A single tyrosine sits among leucines and valines on the β-sheet that forms this site. The target is a mannose-6-phosphate isomerase-like protein of the cupin superfamily, from Alphaproteobacteria.

Target sequence: MRLLLALAGGSLAHFELPAGAVSHAVTHRTVEELWYVVAGAARLWRRAGSEERIEPLAPGTAVTIPLGTAFQFRAEGDEPFAFVAVTMPPWPGADEAVAVEGPWTATVSAGR

Starting minibinder, 75 residues: STVRLTKKDFEEGFEFLKENIDDFKKGKIKEIDEAFKDAKNDEGIKKVIYIAIMYILFKENGGDVDAVKKIVDKM

Structure prediction before any mutation:
Amino acid sequence: MRLLLALAGGSLAHFELPAGAVSHAVTHRTVEELWYVVAGAARLWRRAGSEERIEPLAPGTAVTIPLGTAFQFRAEGDEPFAFVAVTMPPWPGADEAVAVEGPWTATVSAGR
Amino acid sequence: STVRLTKKDFEEGFEFLKENIDDFKKGKIKEIDEAFKDAKNDEGIKKVIYIAIMYILFKENGGDVDAVKKIVDKM
């Protein structure tokens, strides 16, 4: 994750997942997020309470990650998957993400 | 929630950039803070997103509004 800017009400960040990579499955302690996909393709798993969905992501798609949502994403195809994220309130640091059990085995070593 | 943004949404974002150019130069955009409170429906989600994207484009292009317009026109 590359933090681009912090404002009073939120942060802007850029995230990129290598081609074919799978993120950690996490939930956040304090922030909710809005994503806007800028490159590549992915699948996004989200679970909130009893509701659970897996959806494809492509450039031009925006999604919400409400507070307390468990999520995991995986890049598909031969290109990196990238999105811009708004976190609300501002991103507080490395302790924000909490590991959860997700549908896929993560392939990245750190971060989200 | 999942929504699609269109070129019209980013054209609205560009109009917002022009109307609030001083805020963008300062990096303090009061209306985006207010929009965070209203990002509960598709319209509010889109507004937060297109303002954020205009801010990124503005900064990445050294504050050149004409460069941002060319990018928006190609969306």
């Amino acid at each position: 994750m590359r933090l681009l800017l912090a404002l009073a009400g939120g942060s802007l960040a850029h995230f990129e997942l290598p081609a074919g990579a799978v993120s950690h499955a996490v939930t956040h302690r304090t922030v909710e997020e809005l994503w806007y996909v800028v490159a590549g393709a992915a699948r996004l798993w989200r679970r909130a309470g009893s509701e659970e969905r897996i959806e494809p992501l492509a450039p031009g798609t925006a999604v919400t990650i409400p507070l307390g949502t468990a999520f995991q994403f995986r890049a598909e195809g031969d290109e990196p998957f990238a999105f811009v994220a708004v976190t609300m309130p501002p991103w507080p640091g490395a302790d924000e993400a909490v590991a959860v059990e997700g549908p896929w085995t993560a392939t990245v070593s750190a971060g989200r | 929630s999942t929504v699609r943004l269109t070129k019209k949404d980013f054209e609205e974002g560009f109009e917002f950039l022009k109307e609030n150019i001083d805020d963008f130069k300062k990096g303090k955009i009061k209306e985006i803070d207010e929009a965070f409170k209203d990002a509960k429906n598709d319209e509010g989600i889109k507004k937060v997103i297109y303002i954020a994207i205009m801010y990124i484009l503005f900064k990445e292009n050294g504050g050149d509004v004409d460069a941002v317009k060319k990018i928006v026109d190609k969306m």

Every structure and binding effect here is computed rather than measured. The binder pairs a short N-terminal strand with the target's Gly60 to Thr64 and lays its helices over the sheet, including that tyrosine, Tyr36. Each trial mutates the parent, meaning the best design so far.

## Trial 1: R4Q, I32H, D33P

Binder Arg4, in the strand, hydrogen-bonds to the backbone of target Pro59 and touches Gly60. In helix 2, Ile32 rests on target Leu7, while Asp33 meets Ala8 and bonds to the Gly9 backbone. Computationally, the triple mutant binds less well than the parent. No reliable pose emerges. Proline may disturb the helix, but the three effects can't be separated.

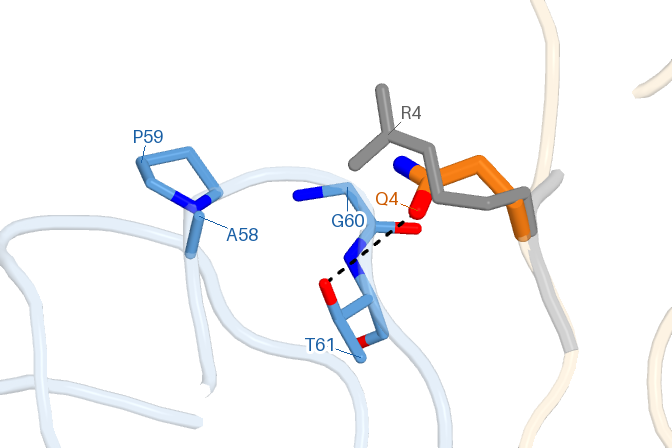
R4Q near target Pro59 and Gly60, with the old side chain gray, the new one orange and target residues blue. In every panel, a dashed line is a polar contact in that particular model; the text counts only contacts that most of the models share.

## Trial 2: F10R

Binder Phe10, in helix 1, leans on target Tyr36. Introducing F10R lowers the predicted affinity. The model can't place this binder confidently, probably because a flexible, charged side chain substitutes poorly for a ring here.

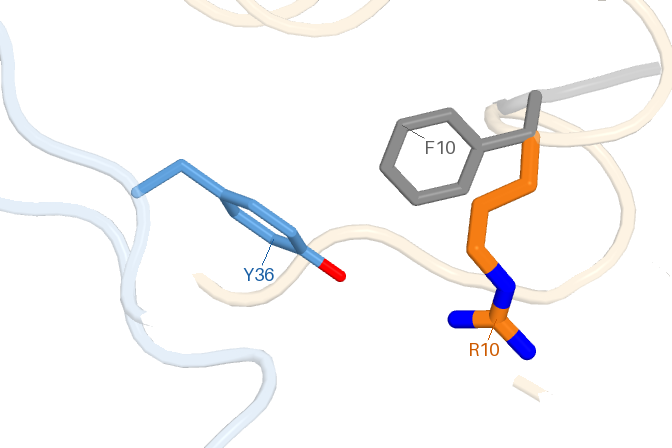
F10R beside target Tyr36.

## Trial 3: S1T

Binder Ser1 hydrogen-bonds through its backbone to target Arg46 and Thr64. For predicted binding, S1T is on par with the parent, which stays. Threonine keeps the Thr64 bonds, though not the one to Arg46. Backbone bonding likely makes this small side-chain change unimportant.

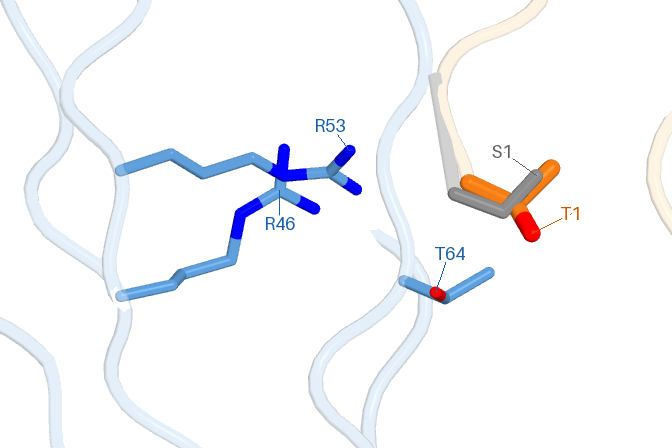
S1T with target Arg46, Arg53 and Thr64.

## Trial 4: L5N

Binder Leu5, just past the strand, contacts target Tyr36 and pairs its backbone with Gly60. My guess from the prediction is that L5N weakens binding. The pose becomes uncertain. Asparagine could offer the same backbone bond, so the missing nonpolar packing is the likelier cause.

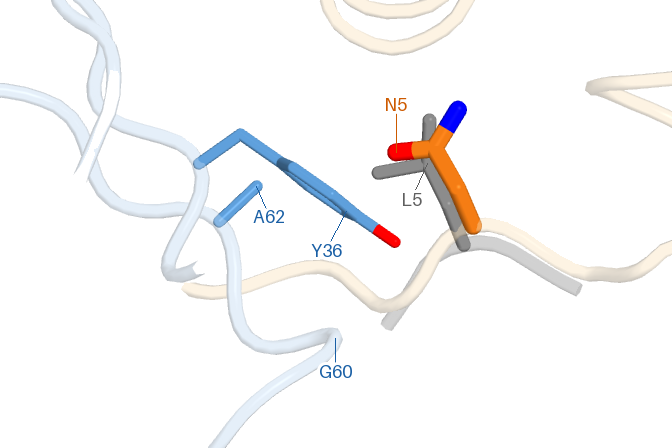
L5N among target Tyr36, Gly60 and Ala62.

## Trial 5: Y55R

Binder Tyr55, in helix 3, covers target Leu5. In the Y55R variant, the modelled hold on the target is weaker. There is no dependable pose to inspect, but a charge plausibly suits this leucine-rich surface poorly.

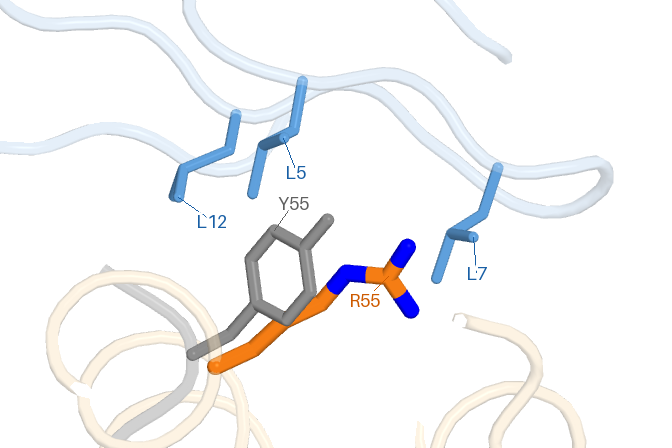
Y55R near target Leu5, Leu7 and Leu12.

## Trial 6: F36L

Binder Phe36, in helix 2, touches target Gly9, Gly10, Val86 and Met88. Computationally, F36L binds comparably to the parent and isn't adopted. Leucine reaches only Gly9 and Met88, which suggests that a smaller hydrophobe suffices in this background.

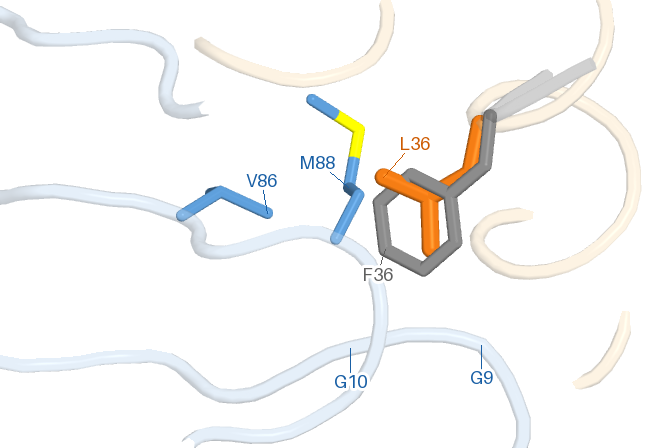
F36L with target Gly9, Gly10, Val86 and Met88.

## Trial 7: I56Y

Binder Ile56, in helix 3, sits against target Leu4, Leu12 and Val84. Introducing I56Y greatly raises the predicted affinity, making this the new parent. Tyrosine keeps Leu4 and Val84, leaves Leu12 and reaches His14 and Val38. The longer ring seems to fill space that isoleucine can't, outweighing some lost contacts along the binder's strand.

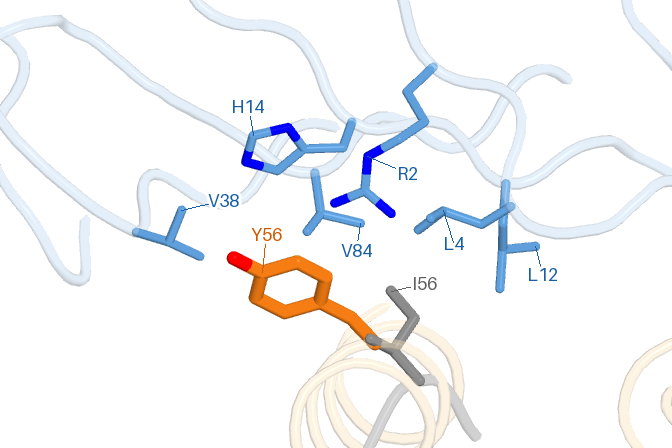
I56Y among target Leu4, Leu12, His14, Val38 and Val84.

## Trial 8: E11Q, N41S, A52F

Binder Glu11 (helix 1) and Asn41 (a loop) have no lasting target contacts, while Ala52 in helix 3 touches only target Leu12. In predicted binding, this variant is superior to the parent, and all three mutations carry forward. Gln11 and Ser41 stay off the interface, but Phe52 spreads across target Leu5, Leu7, Gly10, Ser11, Leu12 and Val86. The binder's strand also recovers its lost contacts. Filling that hydrophobic patch is a plausible explanation, though this trial doesn't isolate it.

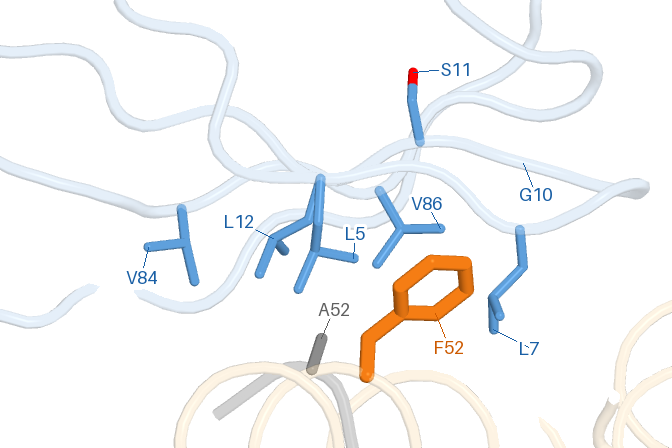
A52F with target Leu5, Leu7, Gly10, Leu12 and Val86.

## Trial 9: F52H

This replaces binder Phe52, which spans the patch from target Leu5 to Val86. Going by the model, my guess is that F52H weakens binding a great deal. Histidine retains only Leu7, Leu12 and Val86. Being smaller and more polar, it presumably covers the patch poorly.

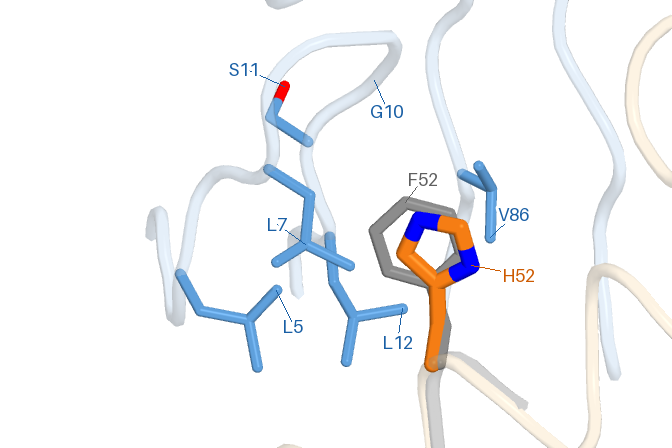
F52H facing target Leu5, Leu7, Leu12 and Val86.

## Trial 10: D23E

Binder Asp23, in helix 1, makes no persistent contact with the target. With D23E the computed hold is stronger, so it joins the parent. Glu23 doesn't engage the target either, although binder Ile32, Phe36 and Phe52 pick up target Leu7, Gly10 and Ala6, respectively. Glutamate's greater helix propensity might help, but the contacts give no direct explanation.

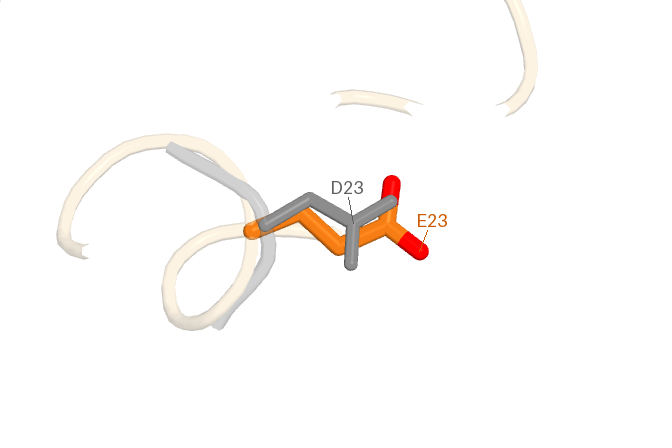
D23E, with no target residue close enough to draw.

## Trial 11: V3I, R4V, F52W

Binder Val3 pairs its backbone with target Ala62, Arg4 contacts Pro59, Gly60 and now Thr61, and Phe52 fills the hydrophobic patch. Computationally, this combination binds far less well than the parent. Ile3 preserves the pairing and Trp52 keeps most of the patch, but Val4 only grazes Gly60 and binder Ser1 loses its hydrogen bonds. A loosened strand or an oversized ring could be responsible.

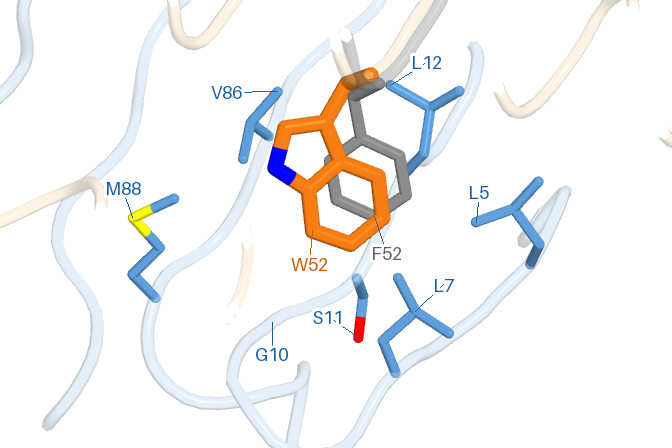
F52W with target Leu5, Leu7, Leu12, Val86 and Met88.

## Trial 12: Y56I

In the current parent, binder Tyr56 lies on target Leu4, Leu5 and Leu12. Restoring isoleucine sharply lowers the predicted affinity. No convincing pose remains, so the large ring appears to matter even with Phe52 present.

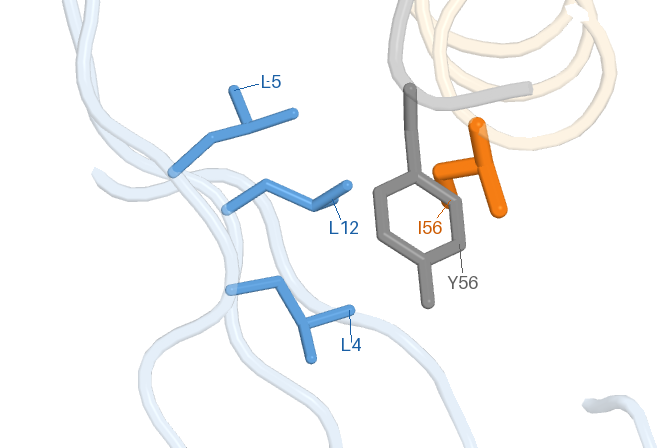
Y56I beside target Leu4, Leu5 and Leu12.

## Trial 13: R4Q, F10Y, I49Y

Binder Arg4 bonds to target Pro59 and Thr61, Phe10 meets Tyr36, and Ile49 in helix 3 contacts Leu34 and Tyr36. The variant is predicted to be far inferior to the parent. Tyr10 hydrogen-bonds to target Tyr36, and Tyr49 to the backbones of Trp35 and Val63. However, the pose shifts, Gln4 disengages, and binder Thr2 loses target Arg46, Glu55 and Val63. The new bonds may come at the strand's expense, with no single mutation clearly to blame.

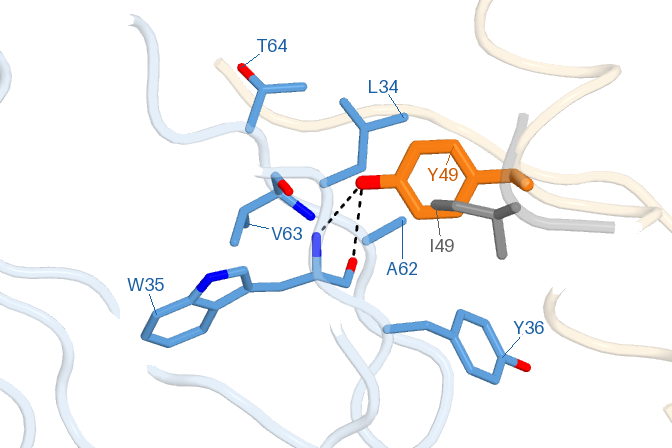
I49Y among target Leu34, Trp35, Tyr36, Ala62 and Val63.

## Trial 14: F10L, F36Y, Y55W

Binder Phe10 touches target Tyr36, Phe36 touches Gly9, Gly10 and Met88, and Tyr55 covers Leu5 and Leu7. My reading of the prediction is that these mutations weaken binding considerably. Leu10 hardly reaches the target's tyrosine, while the binder's new Tyr36 bonds to the Gly10 backbone and Trp55 adds Ala6. Losing the ring at position 10 is a suspect, though it isn't tested alone here.

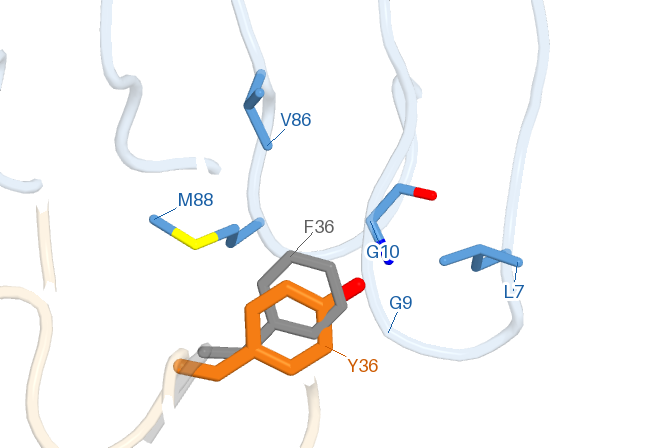
F36Y near target Gly9, Gly10 and Met88.

## Trial 15: V48K

Binder Val48, in helix 3, nestles against target Leu34 and Val86. In the V48K variant, the modelled hold is much weaker. Lysine keeps Leu34 but trades Val86 for Met88, probably because a long, charged side chain can't settle where valine fits.

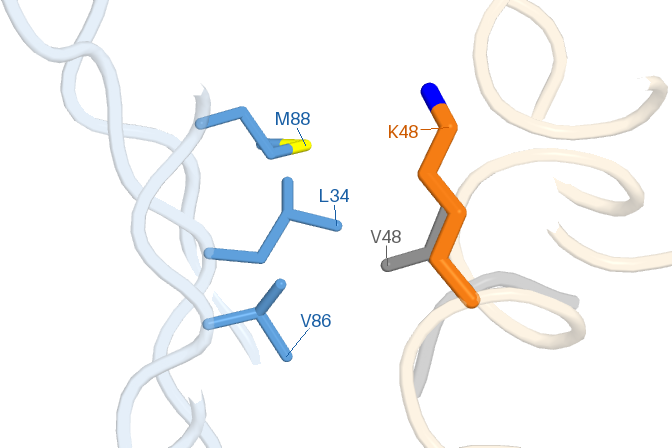
V48K with target Leu34, Val86 and Met88.

## Trial 16: F36V, V48A, F52Y

Binder Phe36, Val48 and Phe52 together cover the surface from target Leu5 across to Leu34 and Met88. Computationally, this variant compares unfavorably with the parent. Val36 keeps only Met88, and Ala48 scarcely reaches Leu34 and Val86. Tyr52 holds most of its patch and bonds to the Gly10 backbone, which apparently doesn't offset the thinner packing, though the effects are confounded.

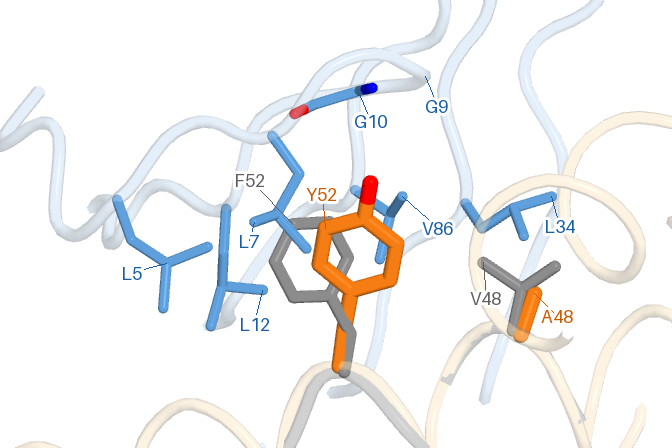
F52Y and V48A with target Leu7, Gly10, Leu12, Leu34 and Val86.

## What the target wants

The best design is the trial 10 variant, carrying E11Q, D23E, N41S, A52F and I56Y. It has a confidently modelled interface and is predicted to bind far better than the start.

Final sequence: STVRLTKKDFQEGFEFLKENIDEFKKGKIKEIDEAFKDAKSDEGIKKVIYIFIMYYLFKENGGDVDAVKKIVDKM

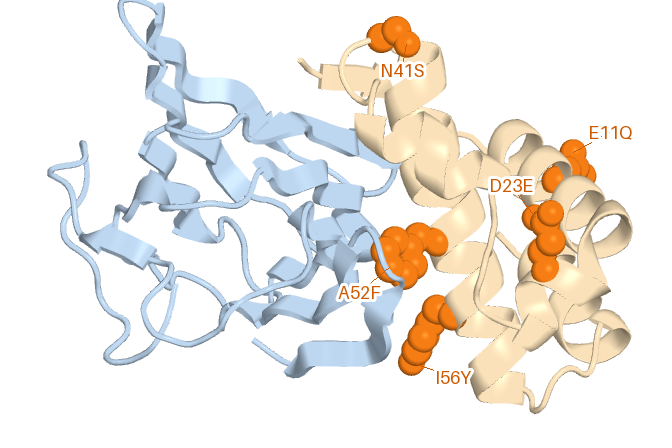
The final complex, target pale blue and binder pale orange, with mutated side chains as orange spheres.

The predictions favor large aromatics on helix 3: phenylalanine at binder position 52 over target Leu5, Leu7, Leu12 and Val86, and tyrosine at 56 by Leu4 and Leu12. Around them, they favor keeping binder Val48 on target Leu34 and Val86, Tyr55 on the target's leucines, and Leu5 and Phe10 on target Tyr36. Binder position 36 tolerated leucine early on, and glutamate is preferred to aspartate at 23 for unclear reasons.

They also favor an intact N-terminal strand, with its backbone pairing and the hydrogen bonds from binder Thr2 and Arg4, although that evidence comes from combined mutations. Avoid arginine at 10 or 55, lysine at 48, asparagine at 5, histidine at 52 and isoleucine at 56. Extra hydrogen bonds don't rescue the modelled variants that give up packing or strand contacts.